Scientist: Our target is a Tudor domain-containing protein from Clytia hemisphaerica, and the site is a patch of strands and nearby loops. The binder is a nanobody, and both chains are numbered sequentially.

Target: MLKNGEHVAAIWLQDDGTYSWYLGVICDVYGDHANVSYLKQTDKVGVHWVFPEEVEVQQTSFEQIMASGFEVKYTQSGVRIRCSIEKAFAEELSN

Starting nanobody: QVQLVESGGGLVQPGRSLRLSCAASGYTIRYEAMAWYRQAPGKQRELVASIFSDGTTLYADSVKGRFTISRDNGKNTVYLQMNSLKPEDTAVYYCNVIARNYWGQGTQVTVSS

Structure prediction before any mutation:
Amino acid sequence: MLKNGEHVAAIWLQDDGTYSWYLGVICDVYGDHANVSYLKQTDKVGVHWVFPEEVEVQQTSFEQIMASGFEVKYTQSGVRIRCSIEKAFAEELSN
Amino acid sequence: QVQLVESGGGLVQPGRSLRLSCAASGYTIRYEAMAWYRQAPGKQRELVASIFSDGTTLYADSVKGRFTISRDNGKNTVYLQMNSLKPEDTAVYYCNVIARNYWGQGTQVTVSS
Repeated sequence: MLKNGEHVAAIWLQDDGTYSWYLGVICDVYGDHANVSYLKQTDKVGVHWVFPEEVEVQQTSFEQIMASGFEVKYTQSGVRIRCSIEKAFAEELSN
Repeated sequence: QVQLVESGGGLVQPGRSLRLSCAASGYTIRYEAMAWYRQAPGKQRELVASIFSDGTTLYADSVKGRFTISRDNGKNTVYLQMNSLKPEDTAVYYCNVIARNYWGQGTQVTVSS
């Protein structure tokens, strides 16, 4: 069950016709979608993420959500909140 | 309409304590990651402390051990307990809902003899 504050991995169709997944935080939940605040990936494999300077909230269909409720670890570096997910999990999402 | 209202700022001597409050209305913060930021004149805004929905807290190195962020979901309020205040803690303090980028108007803290 999706709820506010949970982390999600959601797929999005790219301009080149491929799918990529992105880490987000649920802001609001409705009947068949959620508003998700997306983080910015800082590595190539999807382990390391930051909250962007400009908030990016997108309506995200439940069908786009690959995973939810997984562990995310946060750290603070200066003015930036950084986070990471398990490497094996990020690799699994990418396949 | 969402509002975040900071309070508890003031003028205090070095070594004293203050407790800031951030009361939210029009929005339930129980499940939100919340942060306190500060900005001194002529300086960049800096992240001071954050608290996540699972109770995890993070602190800037400059305040670690002196400041404590906490939450009272029953009052829809986040707090910043500031102990052992120093002149370099002088700033306007803002609370923020991290994932939605909601901001309060700020409360002034001045630490001076």

Colleague: Every structure and binding outcome here is computed rather than measured. Initially, the nanobody's CDR3 loop meets target V25, C27, D28, S37, F51, V55 and I81, while CDR2 covers target Y74 to Q76 and I81.

Scientist: Is binding preserved, improved or reduced following S to T at position 50 and N to L at 101?

Colleague: Reduced, in the prediction. Binder S50 grazes target Q76 and I81, and N101 rests on target V55. The variant cannot be placed reliably, so contacts don't explain the loss.

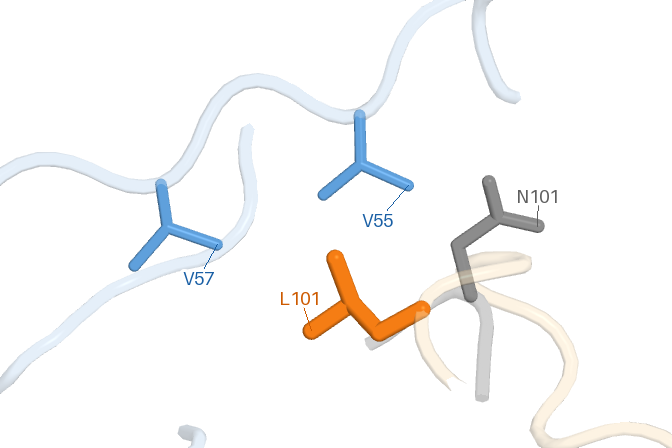
N to L at 101, overlaid on the earlier pose, with the old side chain gray, the new orange, and target V55 and V57 blue. In every panel, a dashed line is a polar contact in that particular model; only those that persist from model to model count as bonds in the text.

Scientist: With L to D at 58 and I to H at 98, would the nanobody lose grip?

Colleague: Yes, its predicted grip loosens, with no clear pose. Binder L58 lies against target Y74, T75 and Q76, and I98 against target F51 and I81. Polar replacements probably suit these largely greasy surfaces poorly.

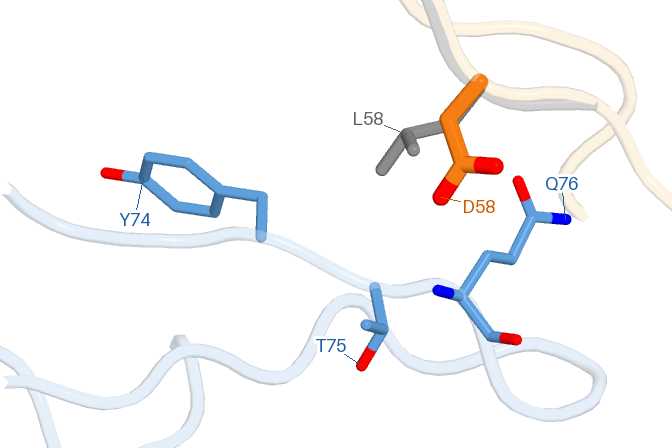
L to D at 58, overlaid on the earlier pose beside target Y74, T75 and Q76.

Scientist: Is binding impaired by Y to R at 31 and A to E at 99?

Colleague: Yes, predicted binding is impaired, and placement becomes uncertain. Binder Y31 touches target N4, and A99 touches target V25, a nonpolar neighbor beside which burying a charge may be costly.

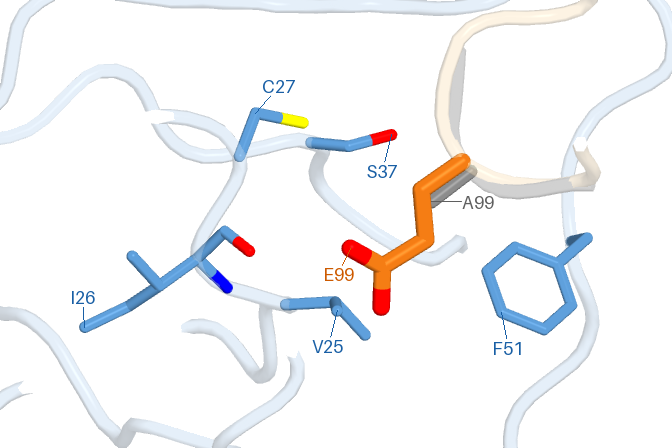
A to E at 99, overlaid on the earlier pose near target V25, S37 and F51.

Scientist: Does G to S at 55, I to L at 98 and A to F at 99 make a stronger binder or a weaker one?

Colleague: A stronger one, as modelled, and it becomes the working design. Binder F99 keeps the target V25 contact and the backbone hydrogen bond to S37, and reaches target F51 and Y74, plausibly filling space alanine leaves empty. Binder L98 keeps isoleucine's partners, and position 55 makes no lasting contact. Some packing elsewhere disappears, and no single change can take the credit.

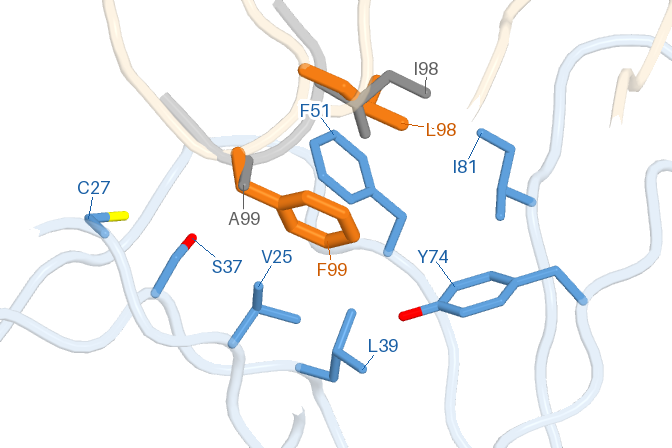
A to F at 99 and I to L at 98, with target V25, S37, F51, Y74 and I81.

Scientist: Do F to N at 52 and L to I at 58 cost us anything?

Colleague: Yes, much predicted binding is lost, along with a dependable pose. Both original side chains touch target Y74, so removing a ring and shifting a branch may uncover it.

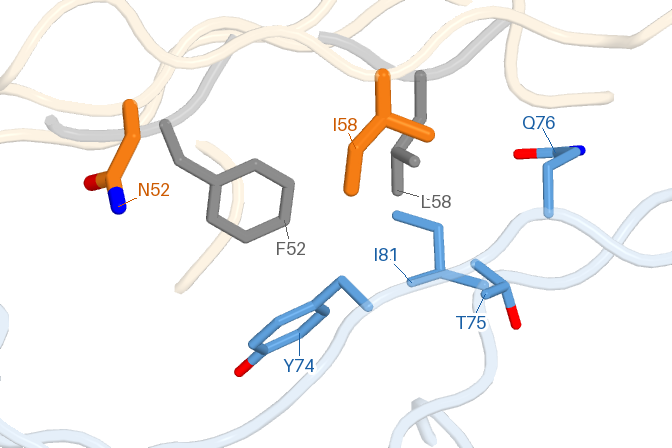
L to I at 58 and F to N at 52, near target Y74 to Q76.

Scientist: How does binding fare after L to I at 58, Y to H at 59 and L to Y at 98?

Colleague: It is predicted to fall sharply, with no trustworthy placement. Binder Y59 makes a backbone hydrogen bond to target Q76, which histidine could also offer. Tyrosine at 98 might crowd target F51 and I81.

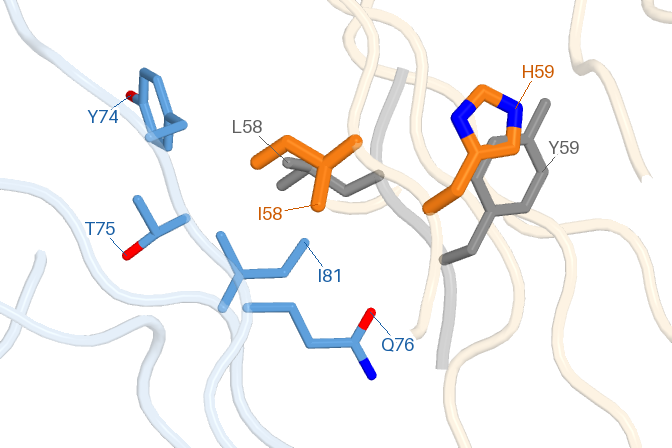
L to I at 58 and Y to H at 59, near target Y74 to Q76.

Scientist: Would F to N at 52, L to I at 58 and F to Y at 99 loosen the grip?

Colleague: Yes, the modelled grip loosens greatly, leaving the pose unresolved. Adding a hydroxyl to the ring beside target V25 and F51 doesn't rescue the other two changes.

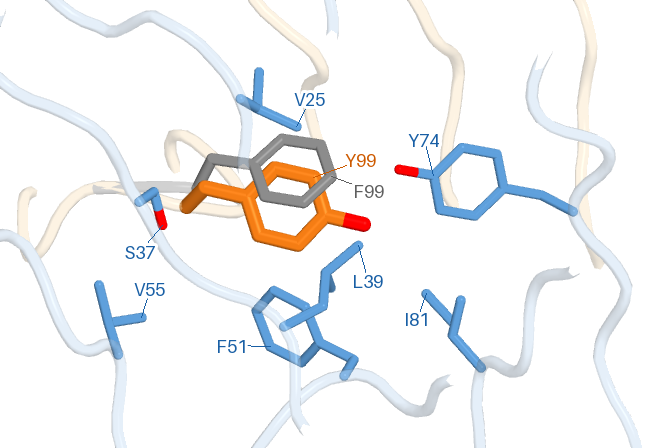
F to Y at 99, overlaid on the earlier pose among target V25, S37, F51 and Y74.

Scientist: Is binding impaired by E to G at 32, D to S at 54 and L to V at 98?

Colleague: Yes, severely in the prediction, and no reliable pose emerges. Binder E32 only brushes target C27, and D54 has no steady partner. Valine may reach target F51 and I81 less well, or glycine may loosen CDR1.

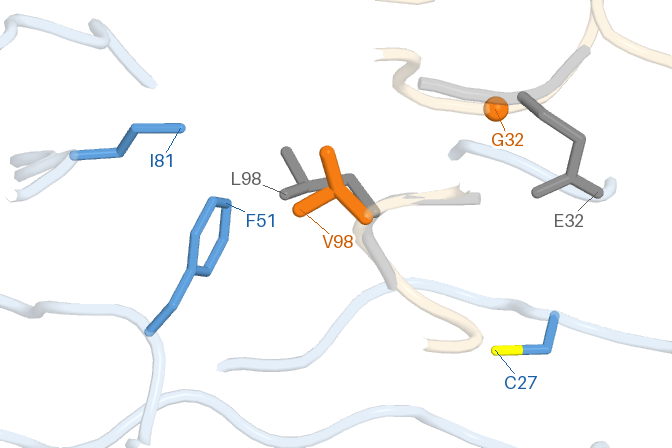
L to V at 98 and E to G at 32, with target C27, F51 and I81.

Scientist: Is a variant with F to Y at 52, L to V at 58 and R to K at 100 stronger or weaker than the working design?

Colleague: Far weaker, as computed, with its placement uncertain. Binder R100 forms a salt bridge with target D28 and hydrogen-bonds to the backbone of target C27. Lysine keeps the charge but may not manage both, though the changes beside target Y74 could matter equally.

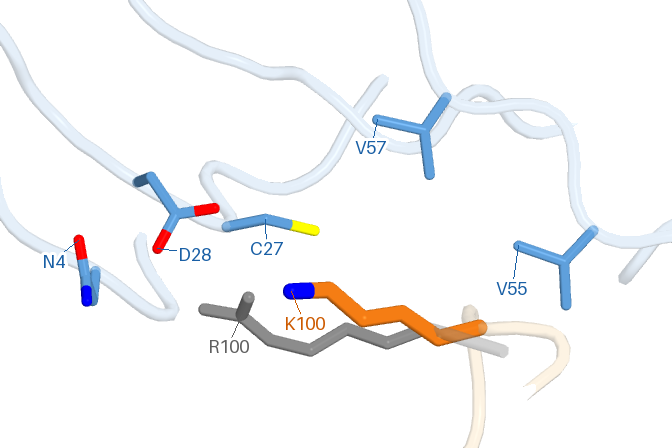
R to K at 100, overlaid on the earlier pose near target C27 and D28.

Scientist: Is there a cost to A to Y at 33, T to N at 56 and L to I at 58?

Colleague: Yes, predicted binding drops. Binder Y33 gains packing against target G5, H7 and Y74 and a hydrogen bond to G5's backbone. Binder N56 has no steady contact, and I58 loses leucine's contact with target I81. Added contacts don't guarantee improvement.

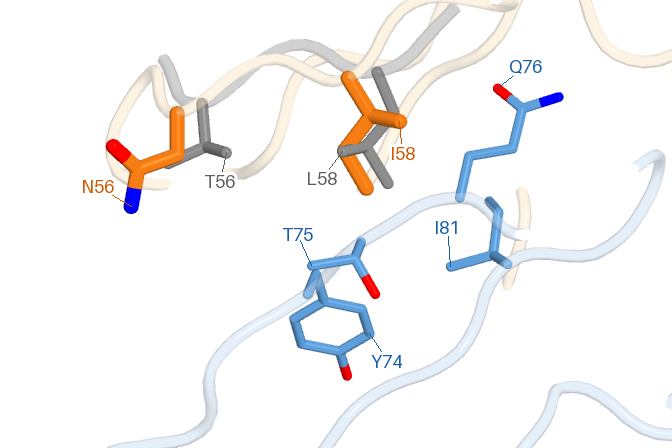
L to I at 58 and T to N at 56, with target Y74 to Q76 and I81.

Scientist: Is binding preserved, improved or reduced following S to F at 50, F to N at 52 and F to Y at 99?

Colleague: Improved, by prediction, and all three are carried forward. Binder F50 settles against target Y74 and I81, perhaps replacing the ring lost at 52. Binder Y99 keeps target V25, F51 and the S37 bond, and binder N101 gains a hydrogen bond to target E53's backbone. The same changes at 52 and 99 fare badly alongside binder S50 and I58, so context seems important.

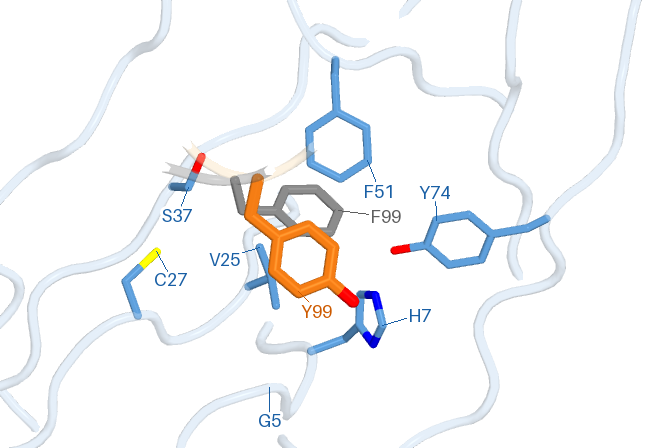
F to Y at 99, with target V25, S37 and F51.

Scientist: With F to Y at 50, L to N at 98 and N to E at 101, would it lose grip?

Colleague: Yes, its expected grip loosens greatly, with no settled pose. The first two changes bring polar groups to target Y74, F51 and I81, and the glutamate might be repelled by target E53.

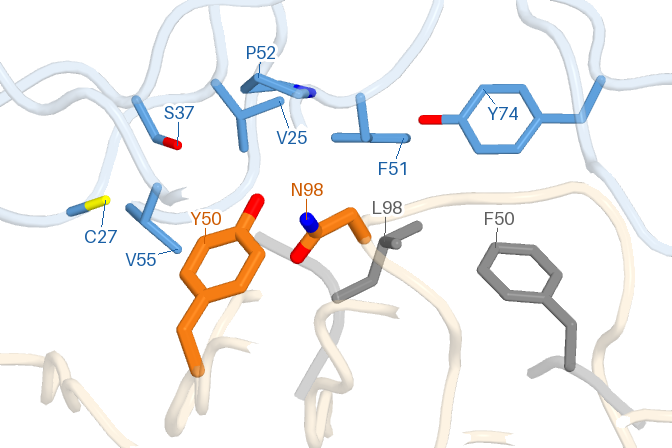
L to N at 98 and F to Y at 50, near target F51 and Y74.

Scientist: Is binding impaired by L to F at 58, L to V at 98 and R to S at 100?

Colleague: Yes, heavily, as modelled. Binder F58 and V98 retain the old partners, but S100 only skims target C27 and V55. Losing the salt bridge to target D28 is a likely contributor.

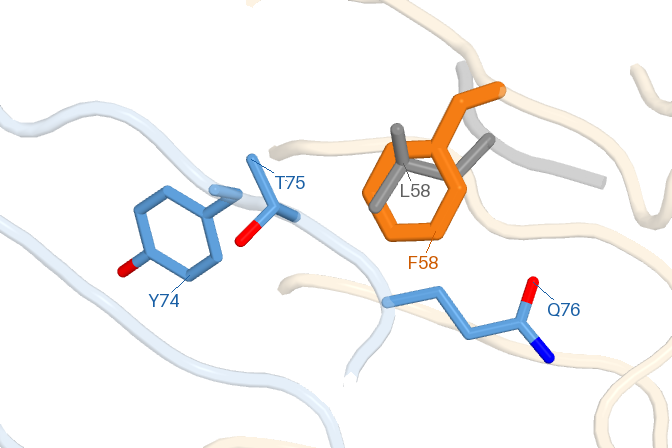
L to F at 58, beside target Y74, T75 and Q76.

Scientist: Which describes S to F at 53 with N to R at 101, a stronger binder or a weaker one?

Colleague: A much weaker one, in the prediction. Binder F53 leans on target G5, while R101 keeps target V55 but loses the bond to target E53. These modest shifts don't explain so large a drop.

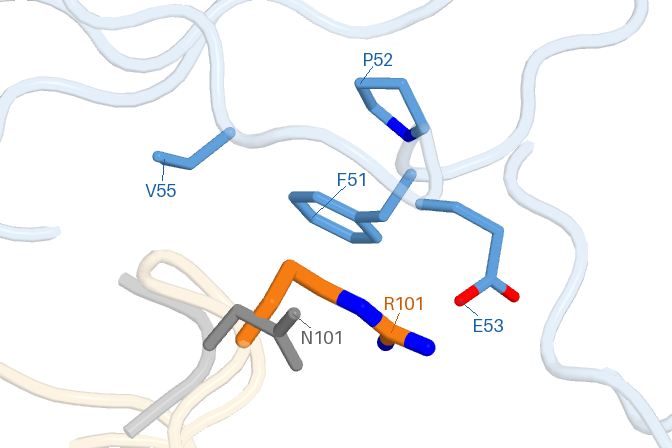
N to R at 101, near target E53 and V55.

Scientist: Do S to P at 53 and Y to L at 99 cost any binding?

Colleague: Yes, the computed loss is large and the pose unclear. Leucine may fit target V25 and F51 less well than a ring, and proline could distort CDR2 near target G5.

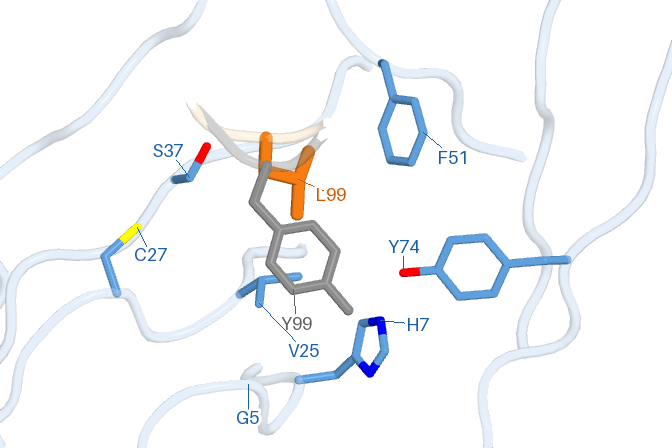
Y to L at 99, with target V25, S37 and F51.

Scientist: What happens to binding after N to F at 52, L to V at 98 and Y to F at 99?

Colleague: It is predicted to be greatly reduced. Binder V98 loses target I81, while F99 keeps tyrosine's partners. Binder F52 takes up target Y74 as binder F50 loses it, suggesting the two rings compete.

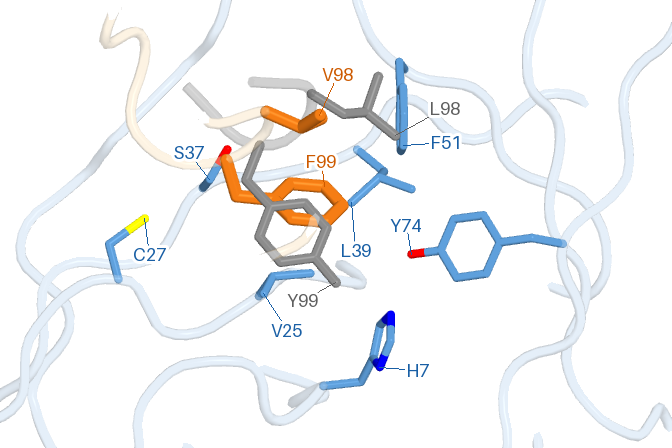
Y to F at 99 and L to V at 98, near target V25, S37 and F51.

Scientist: Would M to V at 34 and N to G at 101 loosen the grip?

Colleague: No, the predicted grip tightens, and both join the working design. Binder position 34 has no steady contact either way, and G101 gives up the target E53 bond and most contact with V55. Binder Q44 now meets target V79, and N52 meets target Y74. The nanobody may seat differently, but the cause is unclear.

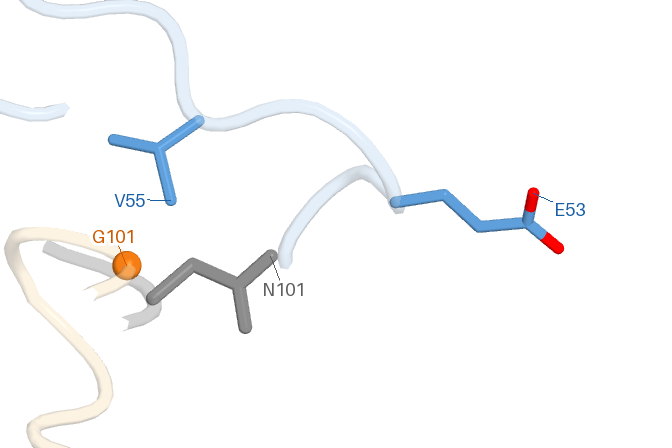
N to G at 101, near target E53 and V55.

Scientist: Is binding impaired by Y to E at 31 and L to P at 58?

Colleague: Yes, predicted binding suffers badly, with no credible pose. Glutamate removes the ring against target N4, and proline may disrupt the binder strand facing target Y74 and T75.

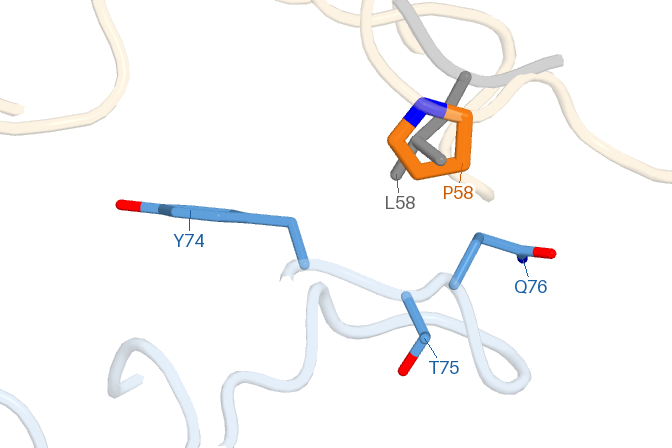
L to P at 58, beside target Y74, T75 and Q76.

Scientist: Which design comes out best overall?

Colleague: The working design with V34, F50, N52, S55, L98, Y99 and G101. It has a confidently modelled interface and is predicted to bind far better than the start.

Final nanobody: QVQLVESGGGLVQPGRSLRLSCAASGYTIRYEAVAWYRQAPGKQRELVAFINSDSTTLYADSVKGRFTISRDNGKNTVYLQMNSLKPEDTAVYYCNVLYRGYWGQGTQVTVSS

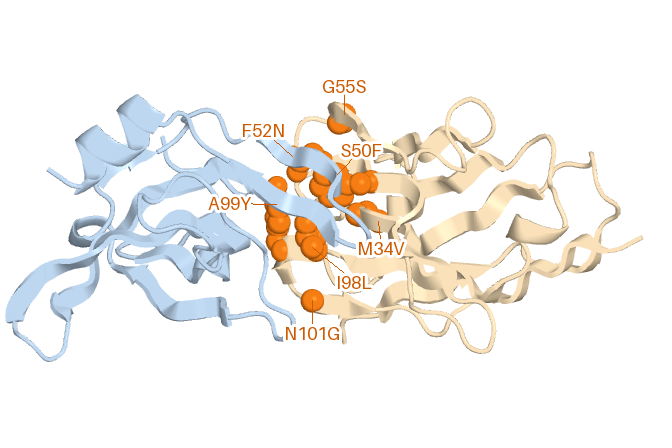
The final complex, target pale blue and binder pale orange, with side chains that differ from the start as orange spheres.

Scientist: So what does this target want from a binder?

Colleague: The predictions favor hydrophobic packing with a charged anchor. That means phenylalanine at 50 against target Y74 and I81, leucine at 58 against target Y74 and T75, and leucine at 98 against target F51. They favor an aromatic ring at 99 over target V25 and F51, with a backbone bond to target S37, and arginine at 100 for target C27 and D28. Binder Y31, Q44 and L47 add surrounding contacts, and 101 can be tiny.

Because changes always come in groups, these preferences are inferences. Still, the predictions argue against charges on the greasy patch, proline in CDR2, and even conservative replacements for binder L58, L98 or R100.